The target is a bacterial integral membrane protein, possibly a single domain of it.

Target sequence: MNWLHLAAYFFGGIFLANVVPHFVSGMMGQPFQTPFAKPPGHGLSSSTVNVIWGFFNAVVGYLLVVRVGNFDLRSTRDVVALAAGALLISLRLAKHFGQFHGGNAPERS

Starting nanobody, numbered sequentially along the chain: QVQLVESGGGLVQAEGSLRLSCLVSGDLFEYYAKGWYRQAPGKQREFVARILYNGVTTYADSVRGRFTISKDNSKKTLYLQMGSLQPEDTAVYYCRLLTDDDYWGQGTQVTVSS

Predicted structure:
Amino acid sequence: MNWLHLAAYFFGGIFLANVVPHFVSGMMGQPFQTPFAKPPGHGLSSSTVNVIWGFFNAVVGYLLVVRVGNFDLRSTRDVVALAAGALLISLRLAKHFGQFHGGNAPERS
Amino acid sequence: QVQLVESGGGLVQAEGSLRLSCLVSGDLFEYYAKGWYRQAPGKQREFVARILYNGVTTYADSVRGRFTISKDNSKKTLYLQMGSLQPEDTAVYYCRLLTDDDYWGQGTQVTVSS
């Protein structure tokens, strides 16, 4: 069992999932929360900063999955490790951003 | 930590107006979704109004057009302007800050007499 590769897939999944909210909001021309805004993780960064931050996460995810690891899409173990990281961060992000965007308490408009 | 203190409740005649205030302690008031809920005697707590960090508001159908939610980030205060009040608006009104910990105020009584 190569623990370094499984860890790389797990954290790769984390970085790859974190691409989604920043890339999407930025490409739609919307400001969004980033670690660089003040306060970190709560304040807003411009749409352009969010696209760049999303791209940075994609690069890190690629390096972990392909350069540190040797990811095999046909390997259930590799896929589960990646998916576990992606799902974990996605649920945490949903909770975190739901505090700002109303997602934690959906109310009728 | 975070504390919410409502004020402005009281007794008012039907068709009257009241303005509720909720002072929120803490540095992150501006960013969190925040709103008002109410609970009449013997009933479940119900949604009244919500405002997001970017000013987007949502109202329950029962209060739309009569109530206005607003905020003042510099004073860390959430407001509910209640107009055209009716006896069925009688309830304890609570402010809520939608954080991970889901903070609520202690409530302020609003009583609308006929």
């Amino acid at each position: 069992m190569n623990w370094l590769h499984l860890a790389a897939y797990f954290f790769g999944g984390i970085f790859l999932a974190n691409v989604v909210p920043h890339f999407v909001s930025g490409m739609m021309g919307q400001p969004f929360q980033t670690p660089f805004a003040k306060p970190p993780g709560h304040g807003l960064s411009s749409s352009t900063v969010n696209v760049i931050w999303g791209f940075f996460n994609a690069v890190v995810g690629y390096l972990l999955v392909v350069r540190v690891g040797n990811f095999d899409l046909r390997s259930t173990r590799d896929v589960v490790a990646l998916a576990a990281g992606a799902l974990l961060i996605s649920l945490r992000l949903a909770k975190h951003f739901g505090q700002f965007h109303g997602g934690n308490a959906p109310e009728r408009s | 930590q975070v504390q919410l203190v409502e004020s402005g409740g009281g007794l008012v005649q039907a068709e009257g107006s009241l303005r509720l205030s909720c002072l929120v302690s803490g540095d992150l008031f501006e960013y969190y979704a925040k709103g008002w809920y109410r609970q009449a005697p013997g009933k479940q707590r119900e949604f009244v109004a919500r405002i997001l960090y970017n000013g987007v508001t949502t109202y329950a159908d029962s209060v739309r057009g009569r109530f206005t939610i607003s905020k003042d980030n510099s004073k860390k205060t959430l407001y509910l302007q209640m107009g055209s009040l009716q006896p069925e608006d009688t309830a304890v009104y609570y402010c809520r800050l939608l954080t991970d910990d889901d903070y609520w105020g202690q409530g302020t009584q609003v009583t609308v007499s006929s």

All structures and binding effects described here come from computation rather than measurement.

## Candidate 1: position 53

The mutation is Y to H at binder position 53, in CDR2, where tyrosine rests against target L44, F100 and H101. It is predicted to be damaging, and the starting design remains the parent. No reliable binding arrangement emerges, possibly because the smaller, more polar ring suits this largely hydrophobic patch less well.

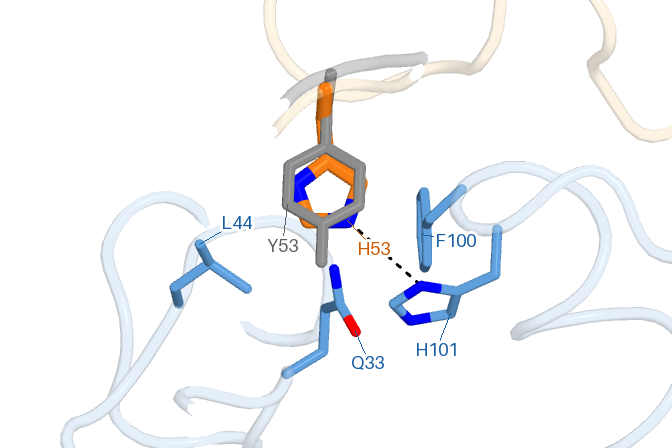
Y to H at position 53, with the old side chain gray, the new one orange and target Q33, L44, F100 and H101 blue. In every panel, a dashed line is a polar contact in that particular model; the text counts only contacts that most of the models share.

## Candidate 2: positions 58 and 100

This candidate combines T to M at position 58 (CDR2) with D to G at position 100 (CDR3). Threonine contacts target E107 and S109, while aspartate contacts K95 and Q99, with a backbone hydrogen bond to the latter. The pair is superior by the score and is carried forward.

Methionine retains E107, glycine grazes N104, and binder T99 gains a backbone hydrogen bond to N104. Binder Y32 loses target H42, and binder R50 loses its hydrogen bond to A105. Glycine may let the loop settle differently, but neither mutation can be credited alone.

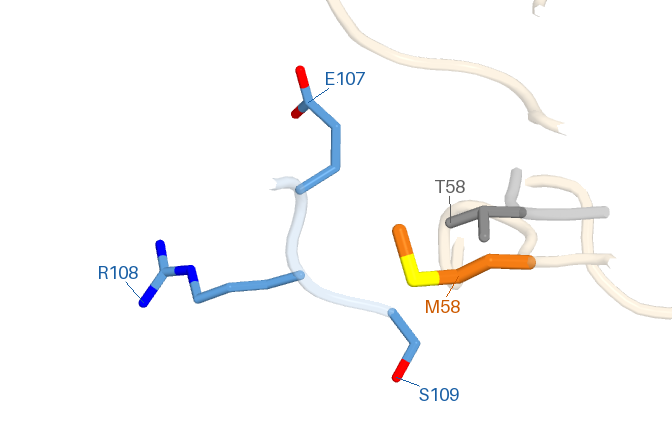
T to M at position 58, with target E107, R108 and S109.

## Candidate 3: position 98

In CDR3, L to V at position 98 shortens a side chain that lies against target A105. The candidate is inferior by the score and is dropped. Valine still reaches A105, but binder T99 loses its bond to target N104. Branching closer to the backbone may alter the loop's fit.

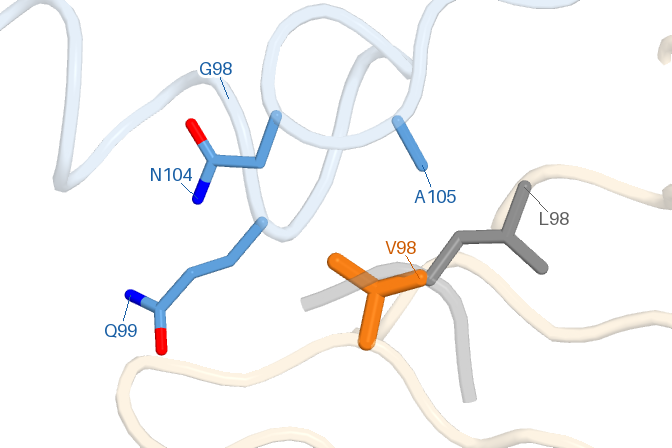
L to V at position 98, with target G98, Q99, N104 and A105.

## Candidate 4: position 31

Y to W at position 31 enlarges a CDR1 ring that contacts target P39, H42 and F100 in the parent. The change is predicted to be advantageous, making this the new parent. Tryptophan keeps those partners and adds G43 and L44, so its broader face probably covers the patch more fully.

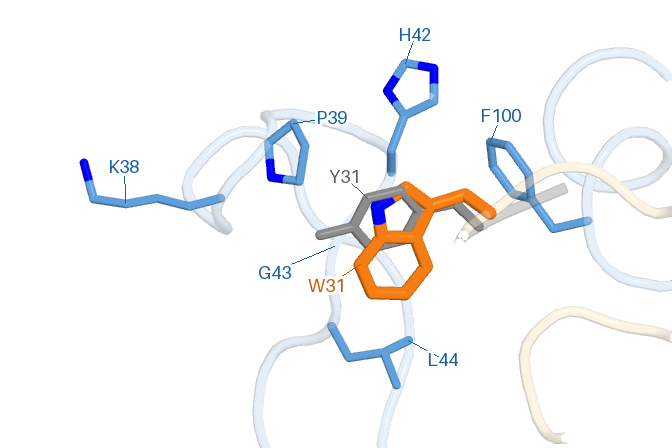
Y to W at position 31, with target P39, H42, G43, L44 and F100.

## Candidate 5: positions 28 and 32

Two CDR1 mutations come together: L to R at position 28 and Y to K at position 32. Leucine sits against target P39 and H42, and tyrosine against Q99 and F100. By the score, the result is far inferior, and the parent stays.

Arginine preserves leucine's contacts and binder R64 gains a hydrogen bond to target S109, but lysine only brushes Q99. Lost aromatic packing on F100 is a plausible cause, although the added charges may also contribute.

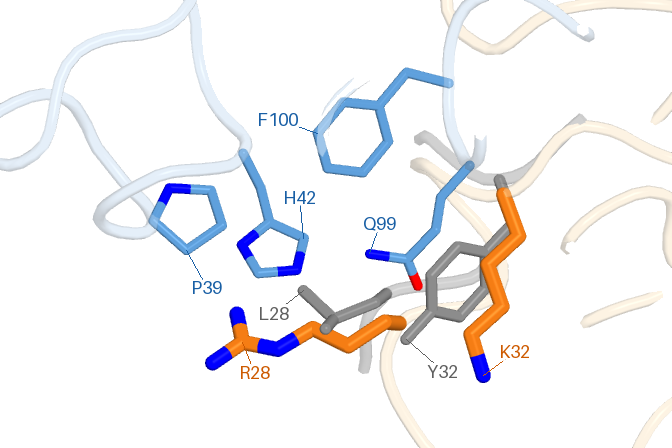
L to R at position 28 and Y to K at position 32, with target P39, H42, Q99 and F100.

## Candidate 6: position 53

Y to H at position 53 is now tested in the current parent, whose tyrosine still contacts target L44, F100 and H101. The mutation is again predicted to be damaging and is not kept. Histidine holds L44 and F100 but misses H101, suggesting that it is too small to span all three.

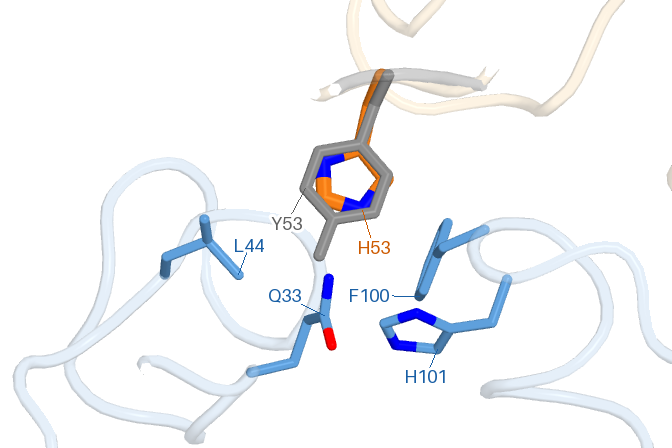
Y to H at position 53, with target Q33, L44, F100 and H101.

## Candidate 7: position 99

T to I at binder position 99 replaces a CDR3 residue that forms a backbone hydrogen bond with target N104. The candidate is far inferior by the score and is discarded. Isoleucine trades that bond for contact with target Q99, while binder D61 and R64 engage target S109. A hydrophobic side chain may be poorly suited to these polar surroundings.

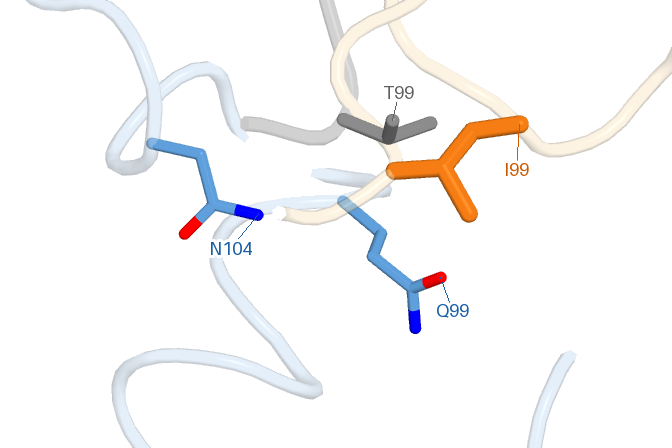
T to I at position 99, with target Q99 and N104.

## Candidate 8: position 31

W to G at position 31 removes the side chain covering target P39, H42, G43, L44 and F100. This is predicted to be severely damaging, so tryptophan stays. The binder cannot be placed with confidence, consistent with the large ring acting as an anchor.

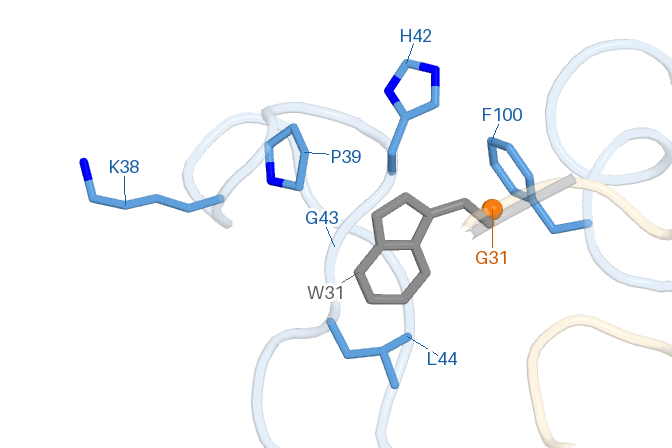
W to G at position 31, laid onto the parent's pose, with target P39, H42, G43, L44 and F100.

## Candidate 9: positions 98 and 100

In CDR3, L to R at position 98 accompanies G to L at position 100. The original leucine contacts target A105, and glycine lightly touches N104. Together the mutations are predicted to be highly damaging, and both are dropped.

Arginine forms a salt bridge with target E107, and the new leucine meets target Q99 through packing and a backbone hydrogen bond. Binder Y32 regains its bond to H42, while binder T99 loses its bond to N104. These contacts do not explain so large a decline, though lost nonpolar packing or loop flexibility could contribute.

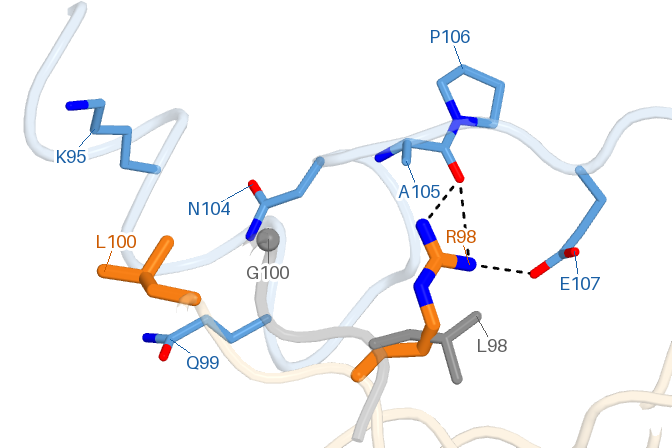
L to R at position 98 and G to L at position 100, with target Q99, N104, A105 and E107.

## Candidate 10: positions 28 and 96

Here L to Y at position 28 is paired with R to V at position 96, in CDR3. Leucine contacts target P39 and H42, and arginine forms a salt bridge with target E107. The candidate is inferior by the score, leaving the parent unchanged.

Tyrosine keeps both contacts, whereas valine makes no lasting one. A new salt bridge between binder D101 and target K95 may not compensate for the one lost, but the two mutations are not separated.

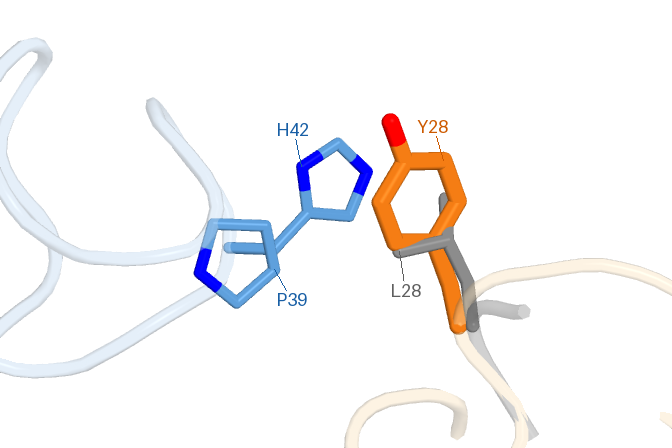
L to Y at position 28, with target P39 and H42.

## Candidate 11: positions 31 and 96

W to H at position 31 and R to S at position 96 replace the ring covering target P39, H42, G43, L44 and F100 and the charge paired with E107. The combination is predicted to be strongly damaging and is set aside. Its placement on the target is uncertain, and either the smaller ring or the missing charge could be responsible.

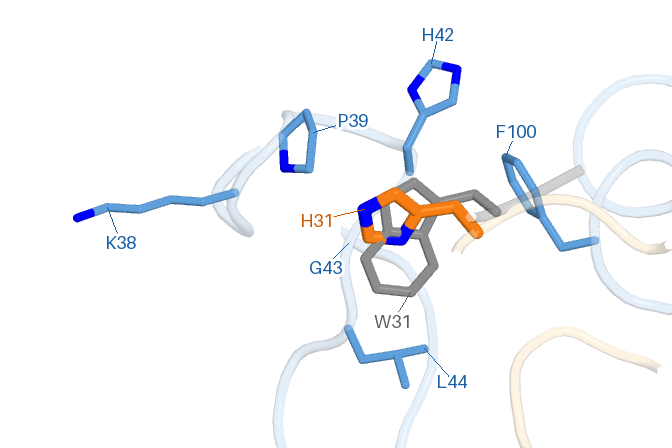
W to H at position 31, with target P39, H42, G43, L44 and F100.

## Candidate 12: position 32

Y to H at position 32 changes the CDR1 ring lying against target Q99 and F100. This candidate is markedly inferior by the score, so tyrosine is retained. Histidine keeps both contacts and adds a hydrogen bond to Q99, while binder L28 loses target H42. The smaller ring may support CDR1 less well, but the contacts hardly account for the size of the effect.

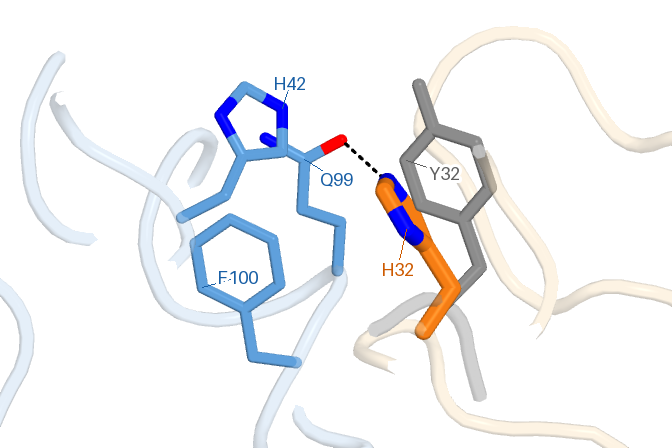
Y to H at position 32, with target H42, Q99 and F100.

## Candidate 13: position 53

Y to E at position 53 puts an acid in place of the ring contacting target L44, F100 and H101. The mutation is predicted to be very damaging and is not adopted. No dependable complex is obtained. Glutamate lacks an aromatic face, and burying its charge beside leucine and phenylalanine is probably costly.

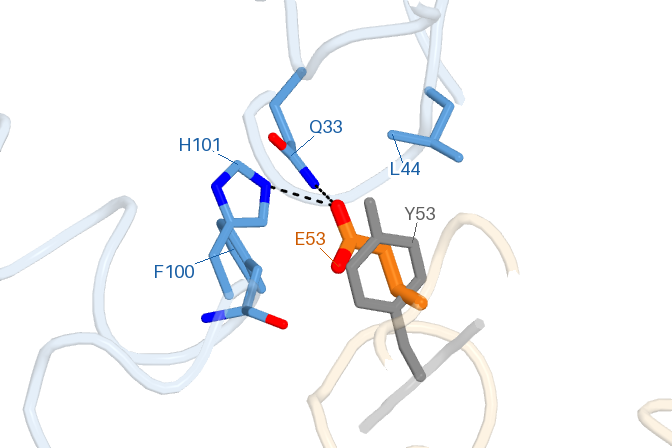
Y to E at position 53, with target Q33, L44, F100 and H101.

## Candidate 14: position 99

T to Q at binder position 99 lengthens the residue whose backbone bonds to target N104. The result is superior by the score and becomes the parent.

Glutamine gives up that bond and only skims target Q99. Elsewhere, binder Y32 recovers packing and a hydrogen bond with target H42, and binder R50 bonds to the backbone of target G102. The benefit therefore appears indirect, with a flexible polar residue perhaps letting the other loops seat better.

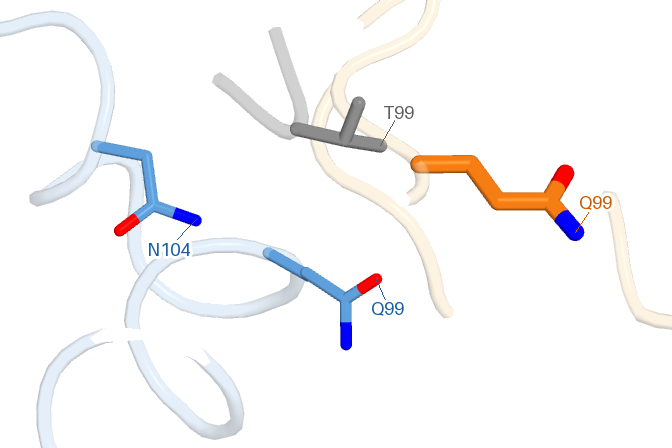
T to Q at position 99, with target Q99 and N104.

## Candidate 15: position 33

A to G at position 33 alters a CDR1 residue that shares a backbone-to-backbone hydrogen bond with target Q99. The change is predicted to be severely damaging, and alanine stays. No well-defined binding mode is found. Glycine can form the same bond, but its flexibility may leave the backbone poorly positioned.

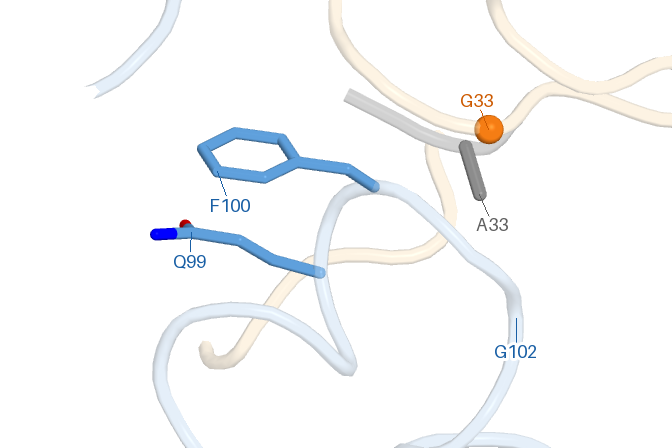
A to G at position 33, with target Q99, F100 and G102.

## Candidate 16: position 98

L to Q at position 98 makes polar a side chain that now rests on target G102 and A105. The candidate is inferior by the score, and the parent stands. Glutamine makes only glancing contacts with target G98, Q99, G102, N104 and A105. Binder R50 also loses its backbone partners G102 and A105, suggesting that leucine helps hold this target loop in place.

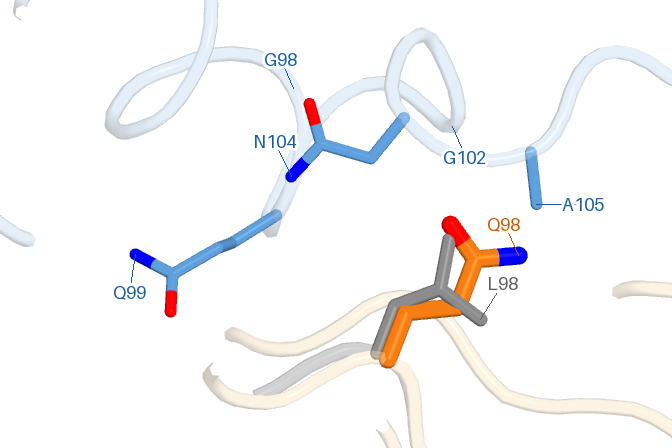
L to Q at position 98, with target G98, Q99, G102, N104 and A105.

## Final design

The best design overall is candidate 14, which carries Y to W at position 31, T to M at 58, T to Q at 99 and D to G at 100. It is far superior to the start by the score, and its interface is predicted with confidence.

Final sequence: QVQLVESGGGLVQAEGSLRLSCLVSGDLFEWYAKGWYRQAPGKQREFVARILYNGVTMYADSVRGRFTISKDNSKKTLYLQMGSLQPEDTAVYYCRLLQGDDYWGQGTQVTVSS

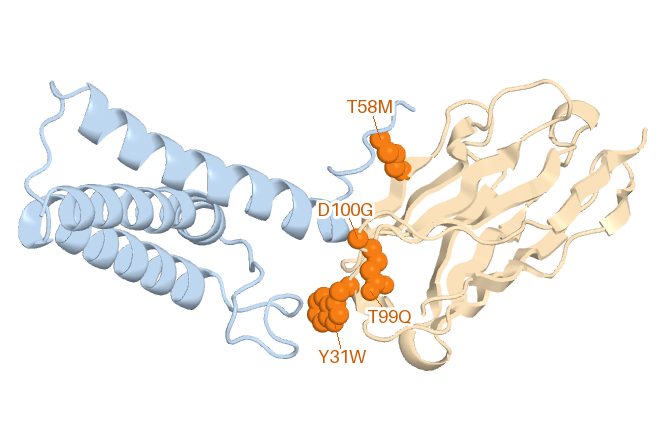
The final complex, with the target pale blue, the binder pale orange and side chains that differ from the start as orange spheres.

## What the target wants

The predictions favor large aromatic side chains around target F100. Binder W31 also covers P39, H42 and G43, Y32 reaches H42 and Q99, and Y53 spans L44 and H101. L28 and L52 add nonpolar contact at the edges, and A33 supplies a backbone hydrogen bond to target Q99.

Target E107 is met by positive charges from binder R50 and R96, a hydrogen bond from Y37, and packing from F47 and M58, with R64 bonding to nearby S109. In CDR3, the predictions favor leucine at 98 against target G102 and A105, and polar glutamine at 99. Glycine at 100 bonds to target Q99 through its backbone, though its benefit is seen only together with M58.

The changes predicted to be unfavorable are smaller or charged replacements for the three aromatics, glycine at 33, shorter or polar residues at 98, and isoleucine at 99. Removing R96 also looks unfavorable, although it is tested only alongside other mutations.